Q: Which surface does the binder cover? The target is a Toprim domain-containing protein from a Thermoprotei archaeon, possibly just one domain of it.

Target: MKPRNQAVEEIRRIIEEMNKNVDVVIVEGVHDESVLRSLGYRGEILKFSSFRGVLSISDFLEREFSRKSVLILTDYDRRGEMINKRIKKALESSYVKIEERLRKELKILLLKYSMKTIEEAREFVNYSEFL

Starting binder: GLSPEEAAKKLKRELADKVNPFLVLNFFMYFRKKIKENPEYYKELERFREAALSRDGKEINRLFKKYRDEGLSPKEAAEKVVKELLASQ

Predicted complex (target, then binder):
Amino acid sequence: MKPRNQAVEEIRRIIEEMNKNVDVVIVEGVHDESVLRSLGYRGEILKFSSFRGVLSISDFLEREFSRKSVLILTDYDRRGEMINKRIKKALESSYVKIEERLRKELKILLLKYSMKTIEEAREFVNYSEFL
Amino acid sequence: GLSPEEAAKKLKRELADKVNPFLVLNFFMYFRKKIKENPEYYKELERFREAALSRDGKEINRLFKKYRDEGLSPKEAAEKVVKELLASQ
């Protein structure tokens, strides 16, 4: 099979790297979680919307994911980037490992195709079914 | 004549190397739905195809990005591009 859609192959590579190297992914809400599952991510997901704020989720991560790899996949808009920054700052003296490279790679991929949020990555799922 | 799926896949092939693939997906979804509901929309698809193929893909992509920057969803932005290209014929 020779898929003609480079975009689908690019996101699948990122998802497979997440499956291999990331212990937990933070997303904003349930729609983002659904998209990641549809893309094939099989690891743990925490929804920021289920916590009382940055300190609450940061305390949970420090307790439950010490020395584990955490990928923060909040949206790439002003609010999502602020949440990312604040969680990183809250955990800077902890043993939690923040995976920054994959967040950046996914951002670049989404913006390449005029997608701006994790929920909008559903377009990649829809396109793979279109093929 | 081509089936709705065959017509939409032809449009995909013709636009694939010049237009954002997610814009092409949303063009396909739009016309497939319209034609299923009313086969007269085959005429609109053919007019759209001619308009799109006569334009520079960069121009079409720029329209999509413009509407995306205005806050429209990918589906809504694609629908606006369809209407704009048809209106300019």

A: It covers a mostly helical patch near the target's C-terminus, from Tyr113 to Leu131, and a little of the N-terminal region. All structures and outcomes here are computed rather than measured, with each effect reflecting how a model rates the predicted interface.

Q: The first mutant makes Lys12→Asn, Leu25→Phe and Phe64→Thr in the binder. Lys12 rests on target Phe130, Leu25 on Asn126, Tyr127 and Phe130, and Phe64 on Ser114. What happens?

A: It scores far below the start. The model cannot place it reliably, so contacts offer no explanation.

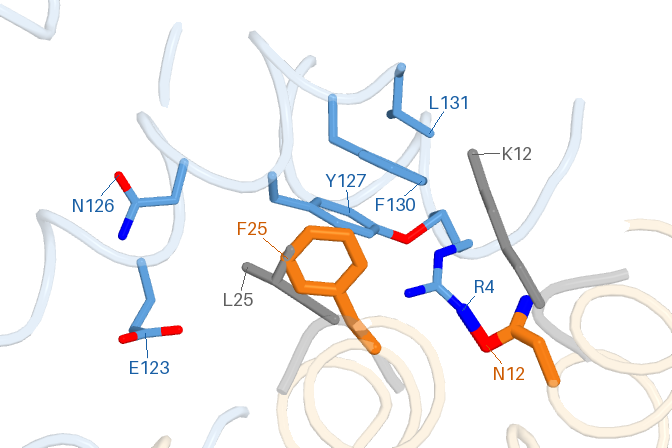
Leu25→Phe and Lys12→Asn near target Tyr127 and Phe130, with old side chains gray, new ones orange and target residues blue. Only one of the repeated predictions is pictured each time, with dashes for its possible hydrogen bonds; the description keeps to bonds found in a majority of the models.

Q: What about Lys65→His with Arg68→Tyr? Binder Lys65 grazes target Ser114, while Arg68 hydrogen-bonds to that residue's backbone and forms a salt bridge with Glu120.

A: The pair is predicted to diminish binding sharply, leaving the pose uncertain. Tyrosine has no positive charge to offer Glu120, which may contribute.

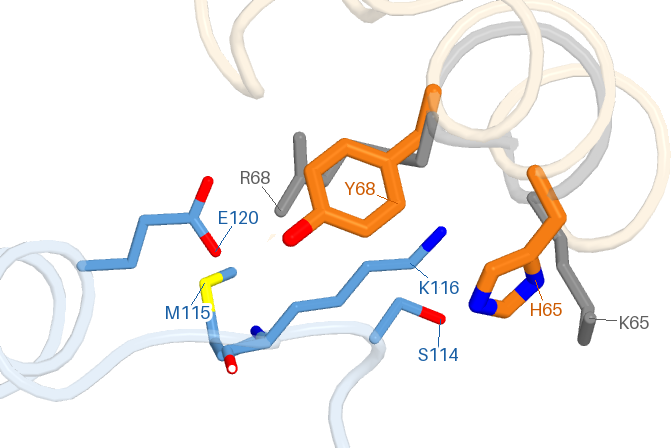
Arg68→Tyr and Lys65→His, overlaid on the earlier pose, near target Ser114 and Glu120.

Q: And Phe28→Tyr, Arg68→Leu and Pro74→Asn? Besides Arg68's polar links, these involve binder Phe28 against target Phe130, and Pro74 against Met115 and Glu123.

A: This scores far below the start, without a dependable pose. Leucine cannot form arginine's salt bridge either, though the other mutations could matter as much.

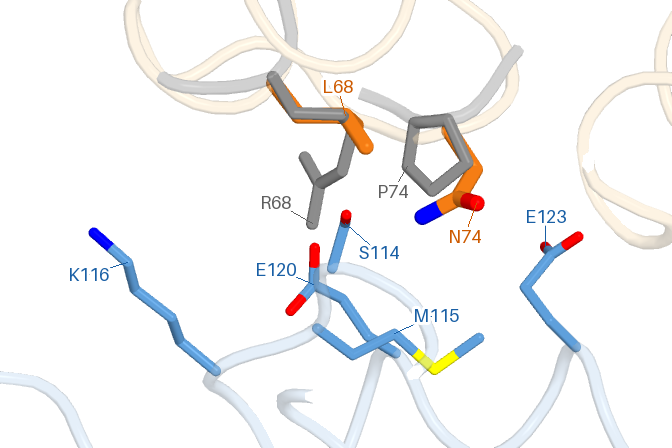
Pro74→Asn and Arg68→Leu near target Met115, Glu120 and Glu123.

Q: Binder Phe22 nestles among target Ala7, Tyr113, Met115, Glu123, Phe124 and Tyr127, and Phe28 meets Phe130. How does Phe22→Leu with Phe28→His fare?

A: Predicted binding is greatly diminished, and the placement is unclear. Both broad, nonpolar rings may be hard to replace.

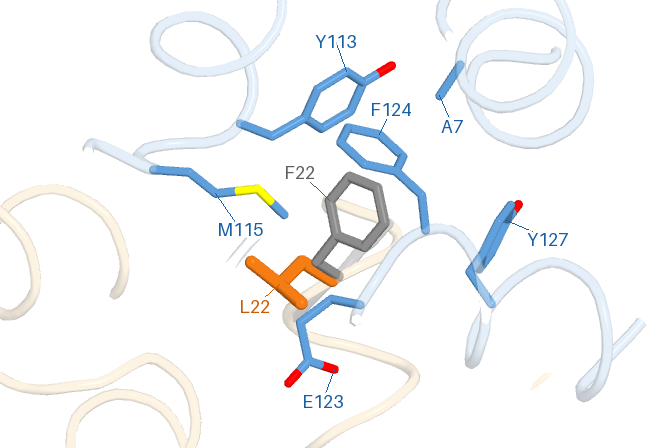
Phe22→Leu near target Tyr113, Met115, Phe124 and Tyr127.

Q: Suppose Phe22→Asn joins Phe64→Ser and Arg68→Tyr, changing that nestled ring and two binder contacts with target Ser114?

A: That scores far below the start, with no trustworthy arrangement. A small polar amide probably suits Phe22's largely hydrophobic surroundings poorly, but its effect is not isolated.

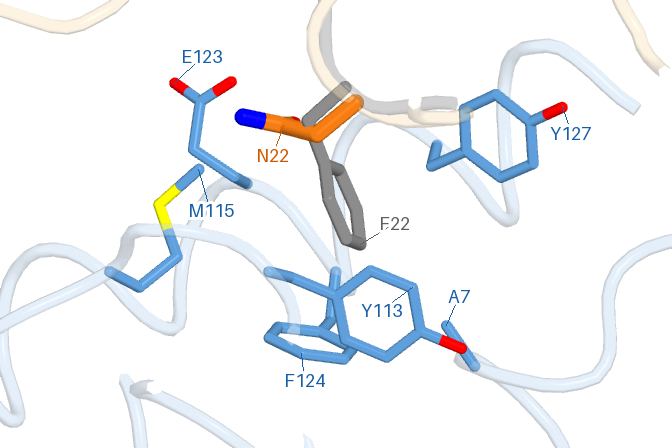
Phe22→Asn, overlaid on the earlier pose, near target Tyr113, Met115 and Phe124.

Q: What of Leu25→Phe, Met29→Asn and Asn61→Asp? Of these binder residues, only Leu25 makes steady contact, around target Tyr127.

A: They are predicted to diminish binding heavily. No pose is convincing. Both mutants carrying Phe25 fare badly, hinting at crowding.

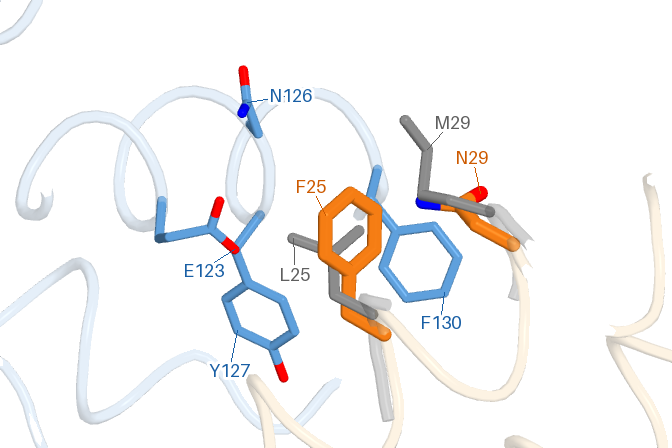
Leu25→Phe and Met29→Asn near target Asn126, Tyr127 and Phe130.

Q: Binder Asn20 hydrogen-bonds to target Tyr113's backbone, Phe28 touches Phe130, and Asp69 pairs with Lys116. What follows from Asn20→Tyr, Phe28→Met and Asp69→Tyr?

A: The mutant scores far below the start and cannot be positioned with confidence. Losing the amide, ring or negative charge could each be responsible.

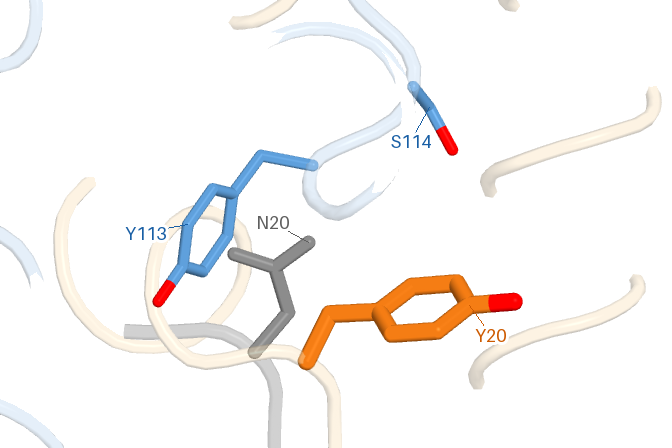
Asn20→Tyr near target Tyr113 and Ser114.

Q: How about Arg13→Lys, Leu25→Val and Met29→Lys? Binder Arg13 brushes target Arg4, Leu25 lies on Asn126, Tyr127 and Phe130, and Met29 has no regular partner.

A: Together they are predicted to boost binding greatly, giving the best design so far. The pose shifts: Val25 sits against target Phe124 and Tyr127, Lys29 lies on Tyr127, and Lys13 makes no steady contact. Binder Pro21 trades Tyr127 for Phe124, Phe22 leaves Ala7 and gains Ser114 and Glu120, and Lys12 leaves Phe130. Compact valine may let the helix settle better, although the three mutations share the credit.

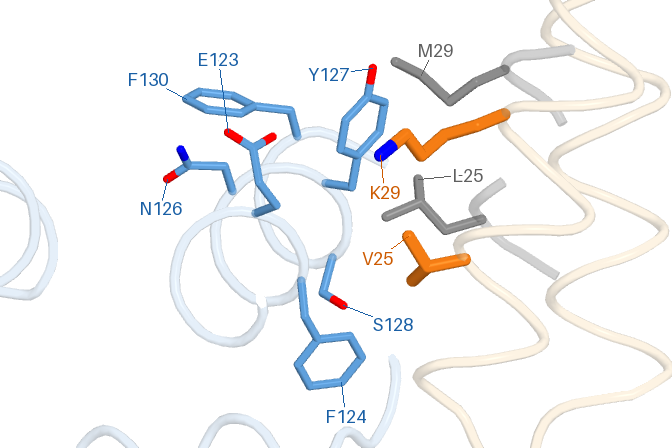
Leu25→Val and Met29→Lys near target Glu123, Phe124 and Tyr127.

Q: On that design, what do Lys9→Phe and Pro21→Phe do? Binder Lys9 skims target Leu131, and Pro21 fits against Tyr113 and Phe124.

A: The result scores far below the best design so far, with its pose unresolved. Phenylalanine may be too large for proline's niche.

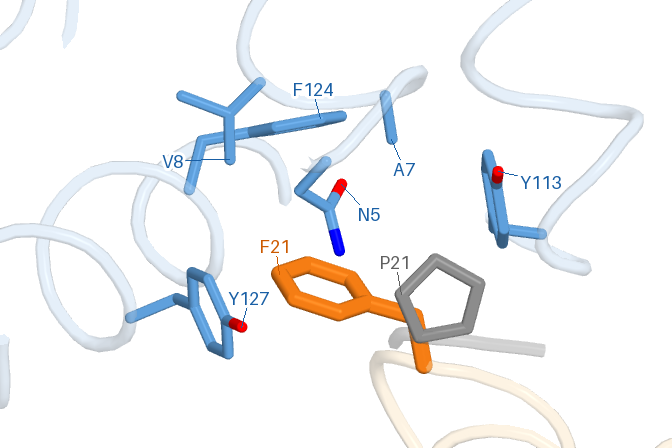
Pro21→Phe near target Tyr113, Phe124 and Tyr127.

Q: Neither binder Glu14 nor Asn26 holds a steady target contact in the current pose. What about Glu14→Asp with Asn26→Gln?

A: This scores above the best design so far and replaces it. Gln26 just reaches target Glu123, binder Lys29 gains a salt bridge to that glutamate, and Asp14 stays out of contact. The new charge pair plausibly explains the gain.

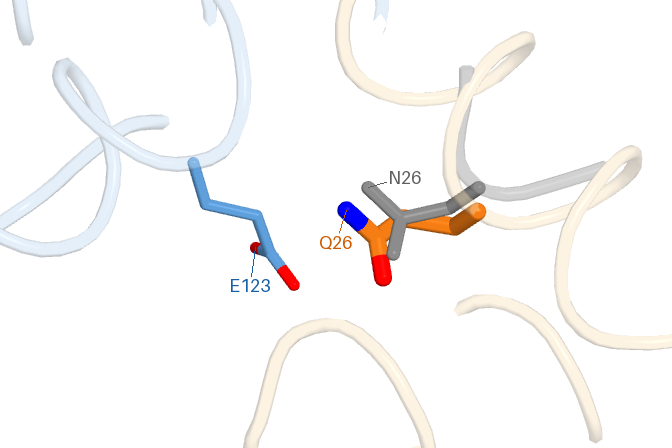
Asn26→Gln near target Glu123.

Q: And adding Lys12→Ala and Tyr67→Phe? Binder Lys12 now leans on target Leu131, while Tyr67 has no lasting target contact.

A: The pair is predicted to boost binding, and both mutations carry forward. Ala12 only grazes Leu131, Phe67 remains off the interface, and binder Pro21 gains target Arg4. These contacts do not clearly explain the improvement.

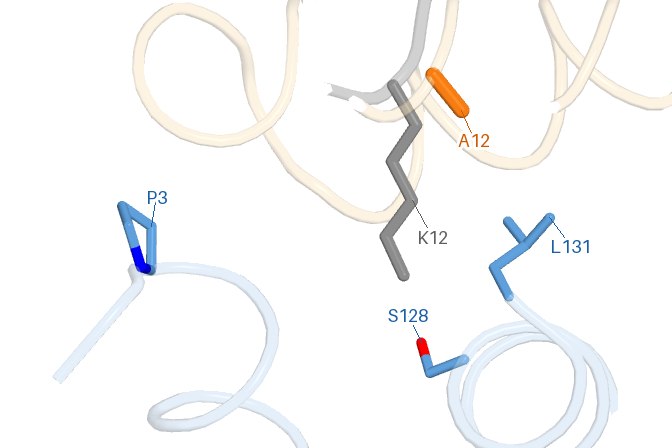
Lys12→Ala near target Pro3, Ser128 and Leu131.

Q: What happens with Ala12→Val and Lys29→Glu? Binder Ala12 is at the edge of target Leu131, and Lys29 lies along Tyr127 and Glu123, pairing with the latter's charge.

A: It scores far below the best design so far. Glu29 has no stable partner, probably because Glu123 repels it. Val12 meets target Phe130 and binder Asp17 pairs with Arg4, but binder Glu5 loses Phe130, Lys9 loses Leu131, and Pro21 swaps Arg4 for Tyr127.

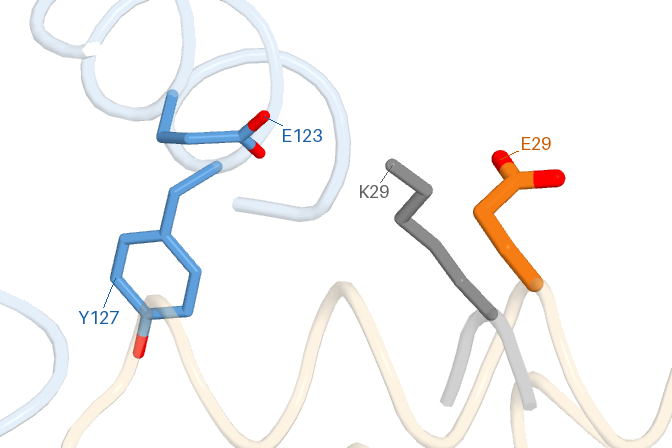
Lys29→Glu near target Glu123 and Tyr127.

Q: Binder Gln26 now hydrogen-bonds to target Glu123 and Arg32 to Tyr127, while Leu85 has no steady contact. How do Gln26→Met, Arg32→Val and Leu85→Ile fare?

A: They score about level with the best design so far, which stays. Met26 rests against Glu123, and neither Val32 nor Ile85 engages the target. Both hydrogen bonds seem dispensable, perhaps because methionine's packing compensates.

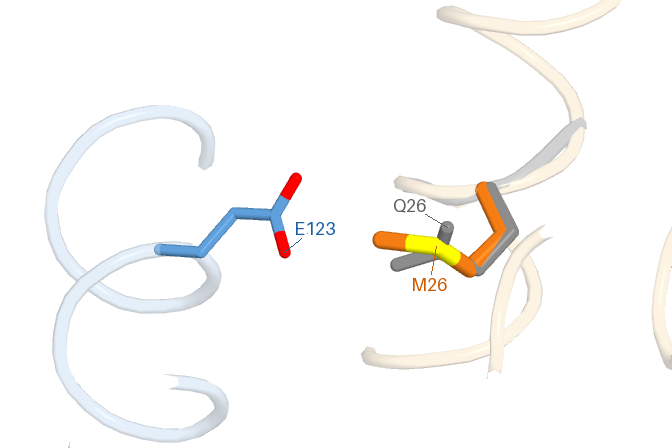
Gln26→Met near target Glu123.

Q: What about Phe28→Met with Phe64→Met? Binder Phe28 now spans target Tyr127, Phe130 and Leu131, and Phe64 touches Ser114.

A: Binding is predicted to diminish steeply, and no reliable pose emerges. Flexible methionines may not reproduce the flat packing faces of the rings.

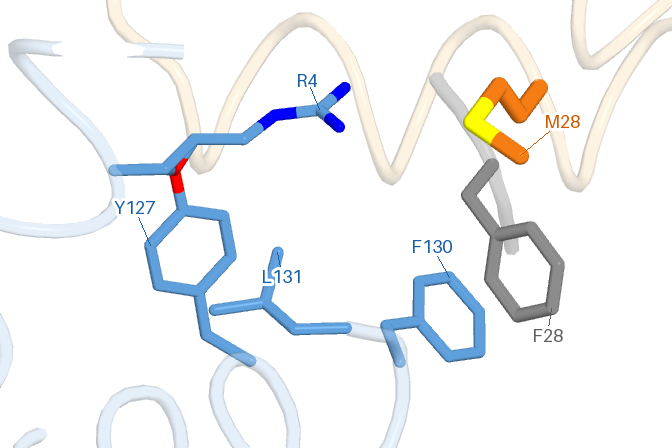
Phe28→Met near target Tyr127, Phe130 and Leu131.

Q: And Gln26→Lys with Phe28→Met, replacing the hydrogen bond to target Glu123 and the ring across those three residues?

A: This scores far below the best design so far. The binder shifts, with Lys26 forming a salt bridge to Glu123 but Met28 keeping only Phe130. Binder Glu5 and Lys9 lose their contacts at the target's C-terminus, while Phe22 picks up Ala7 and Tyr113. The added charge pair apparently cannot offset the lost packing.

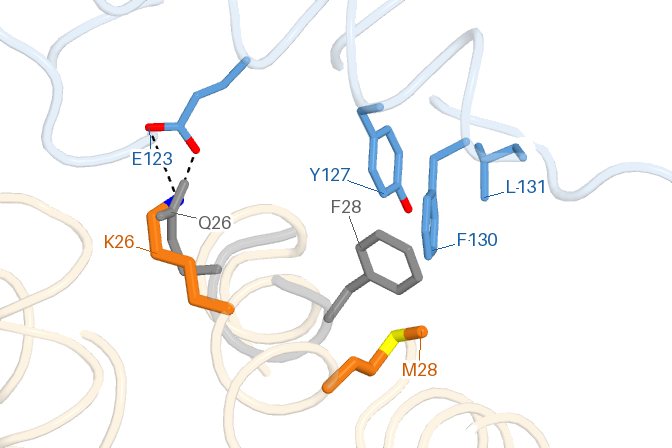
Phe28→Met and Gln26→Lys near target Glu123, Tyr127 and Phe130.

Q: What do Asp17→Lys, Val25→Tyr and Lys29→Ile do? Binder Asp17 brushes target Lys2 and Pro3, Val25 meets Phe124 and Tyr127, and Lys29 engages Glu123 and Tyr127.

A: The mutant scores below the best design so far. Tyr25 keeps valine's partners, but Lys17 and Ile29 make no steady contact. Binder Gln26 loses its hydrogen bond, Glu5 loses Phe130, and Pro21 loses Arg4. The missing salt bridge and extra bulk at position 25 are both plausible causes.

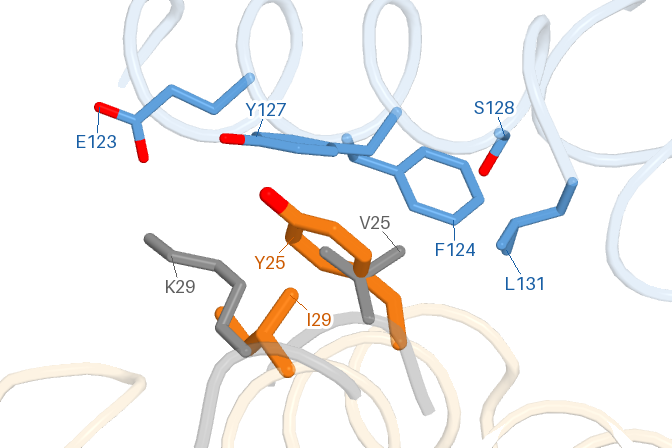
Val25→Tyr and Lys29→Ile near target Glu123, Phe124 and Tyr127.

Q: Which design is best overall?

A: The one carrying Lys12→Ala, Arg13→Lys, Glu14→Asp, Leu25→Val, Asn26→Gln, Met29→Lys and Tyr67→Phe. It scores far above the start, with a confidently predicted interface.

Final binder: GLSPEEAAKKLAKDLADKVNPFLVVQFFKYFRKKIKENPEYYKELERFREAALSRDGKEINRLFKKFRDEGLSPKEAAEKVVKELLASQ

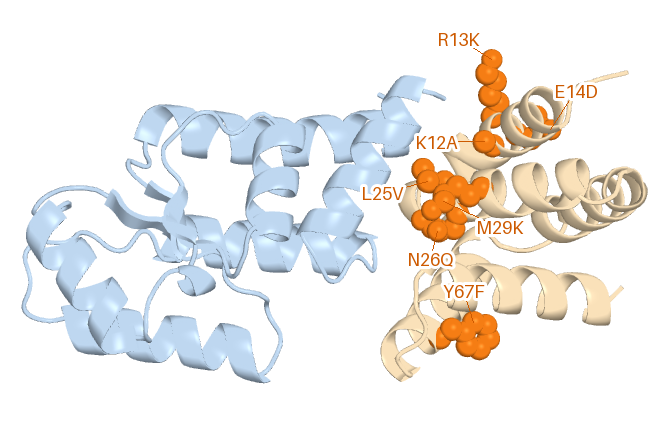
The final complex, with the target pale blue, the binder pale orange and side chains that differ from the start as orange spheres.

Q: What does this target want from a binder?

A: The predictions favor a nonpolar core on the binder's second helix: compact Pro21 and Val25 against target Phe124, Phe22 by Met115 and Phe124, and Phe28 across Tyr127, Phe130 and Leu131. Around it, they favor positive Lys29 facing Glu123 and Arg68 facing Glu120, with Asn20 and Arg68 hydrogen-bonding to the target's backbone at Tyr113 and Ser114. Position 26 accepts glutamine or methionine.

They disfavor aromatic bulk at binder positions 21 and 25, replacing Phe22, Phe28, Phe64 or Arg68, and a negative or uncharged residue at 29. Since every mutant combines mutations, each single-position preference remains an inference.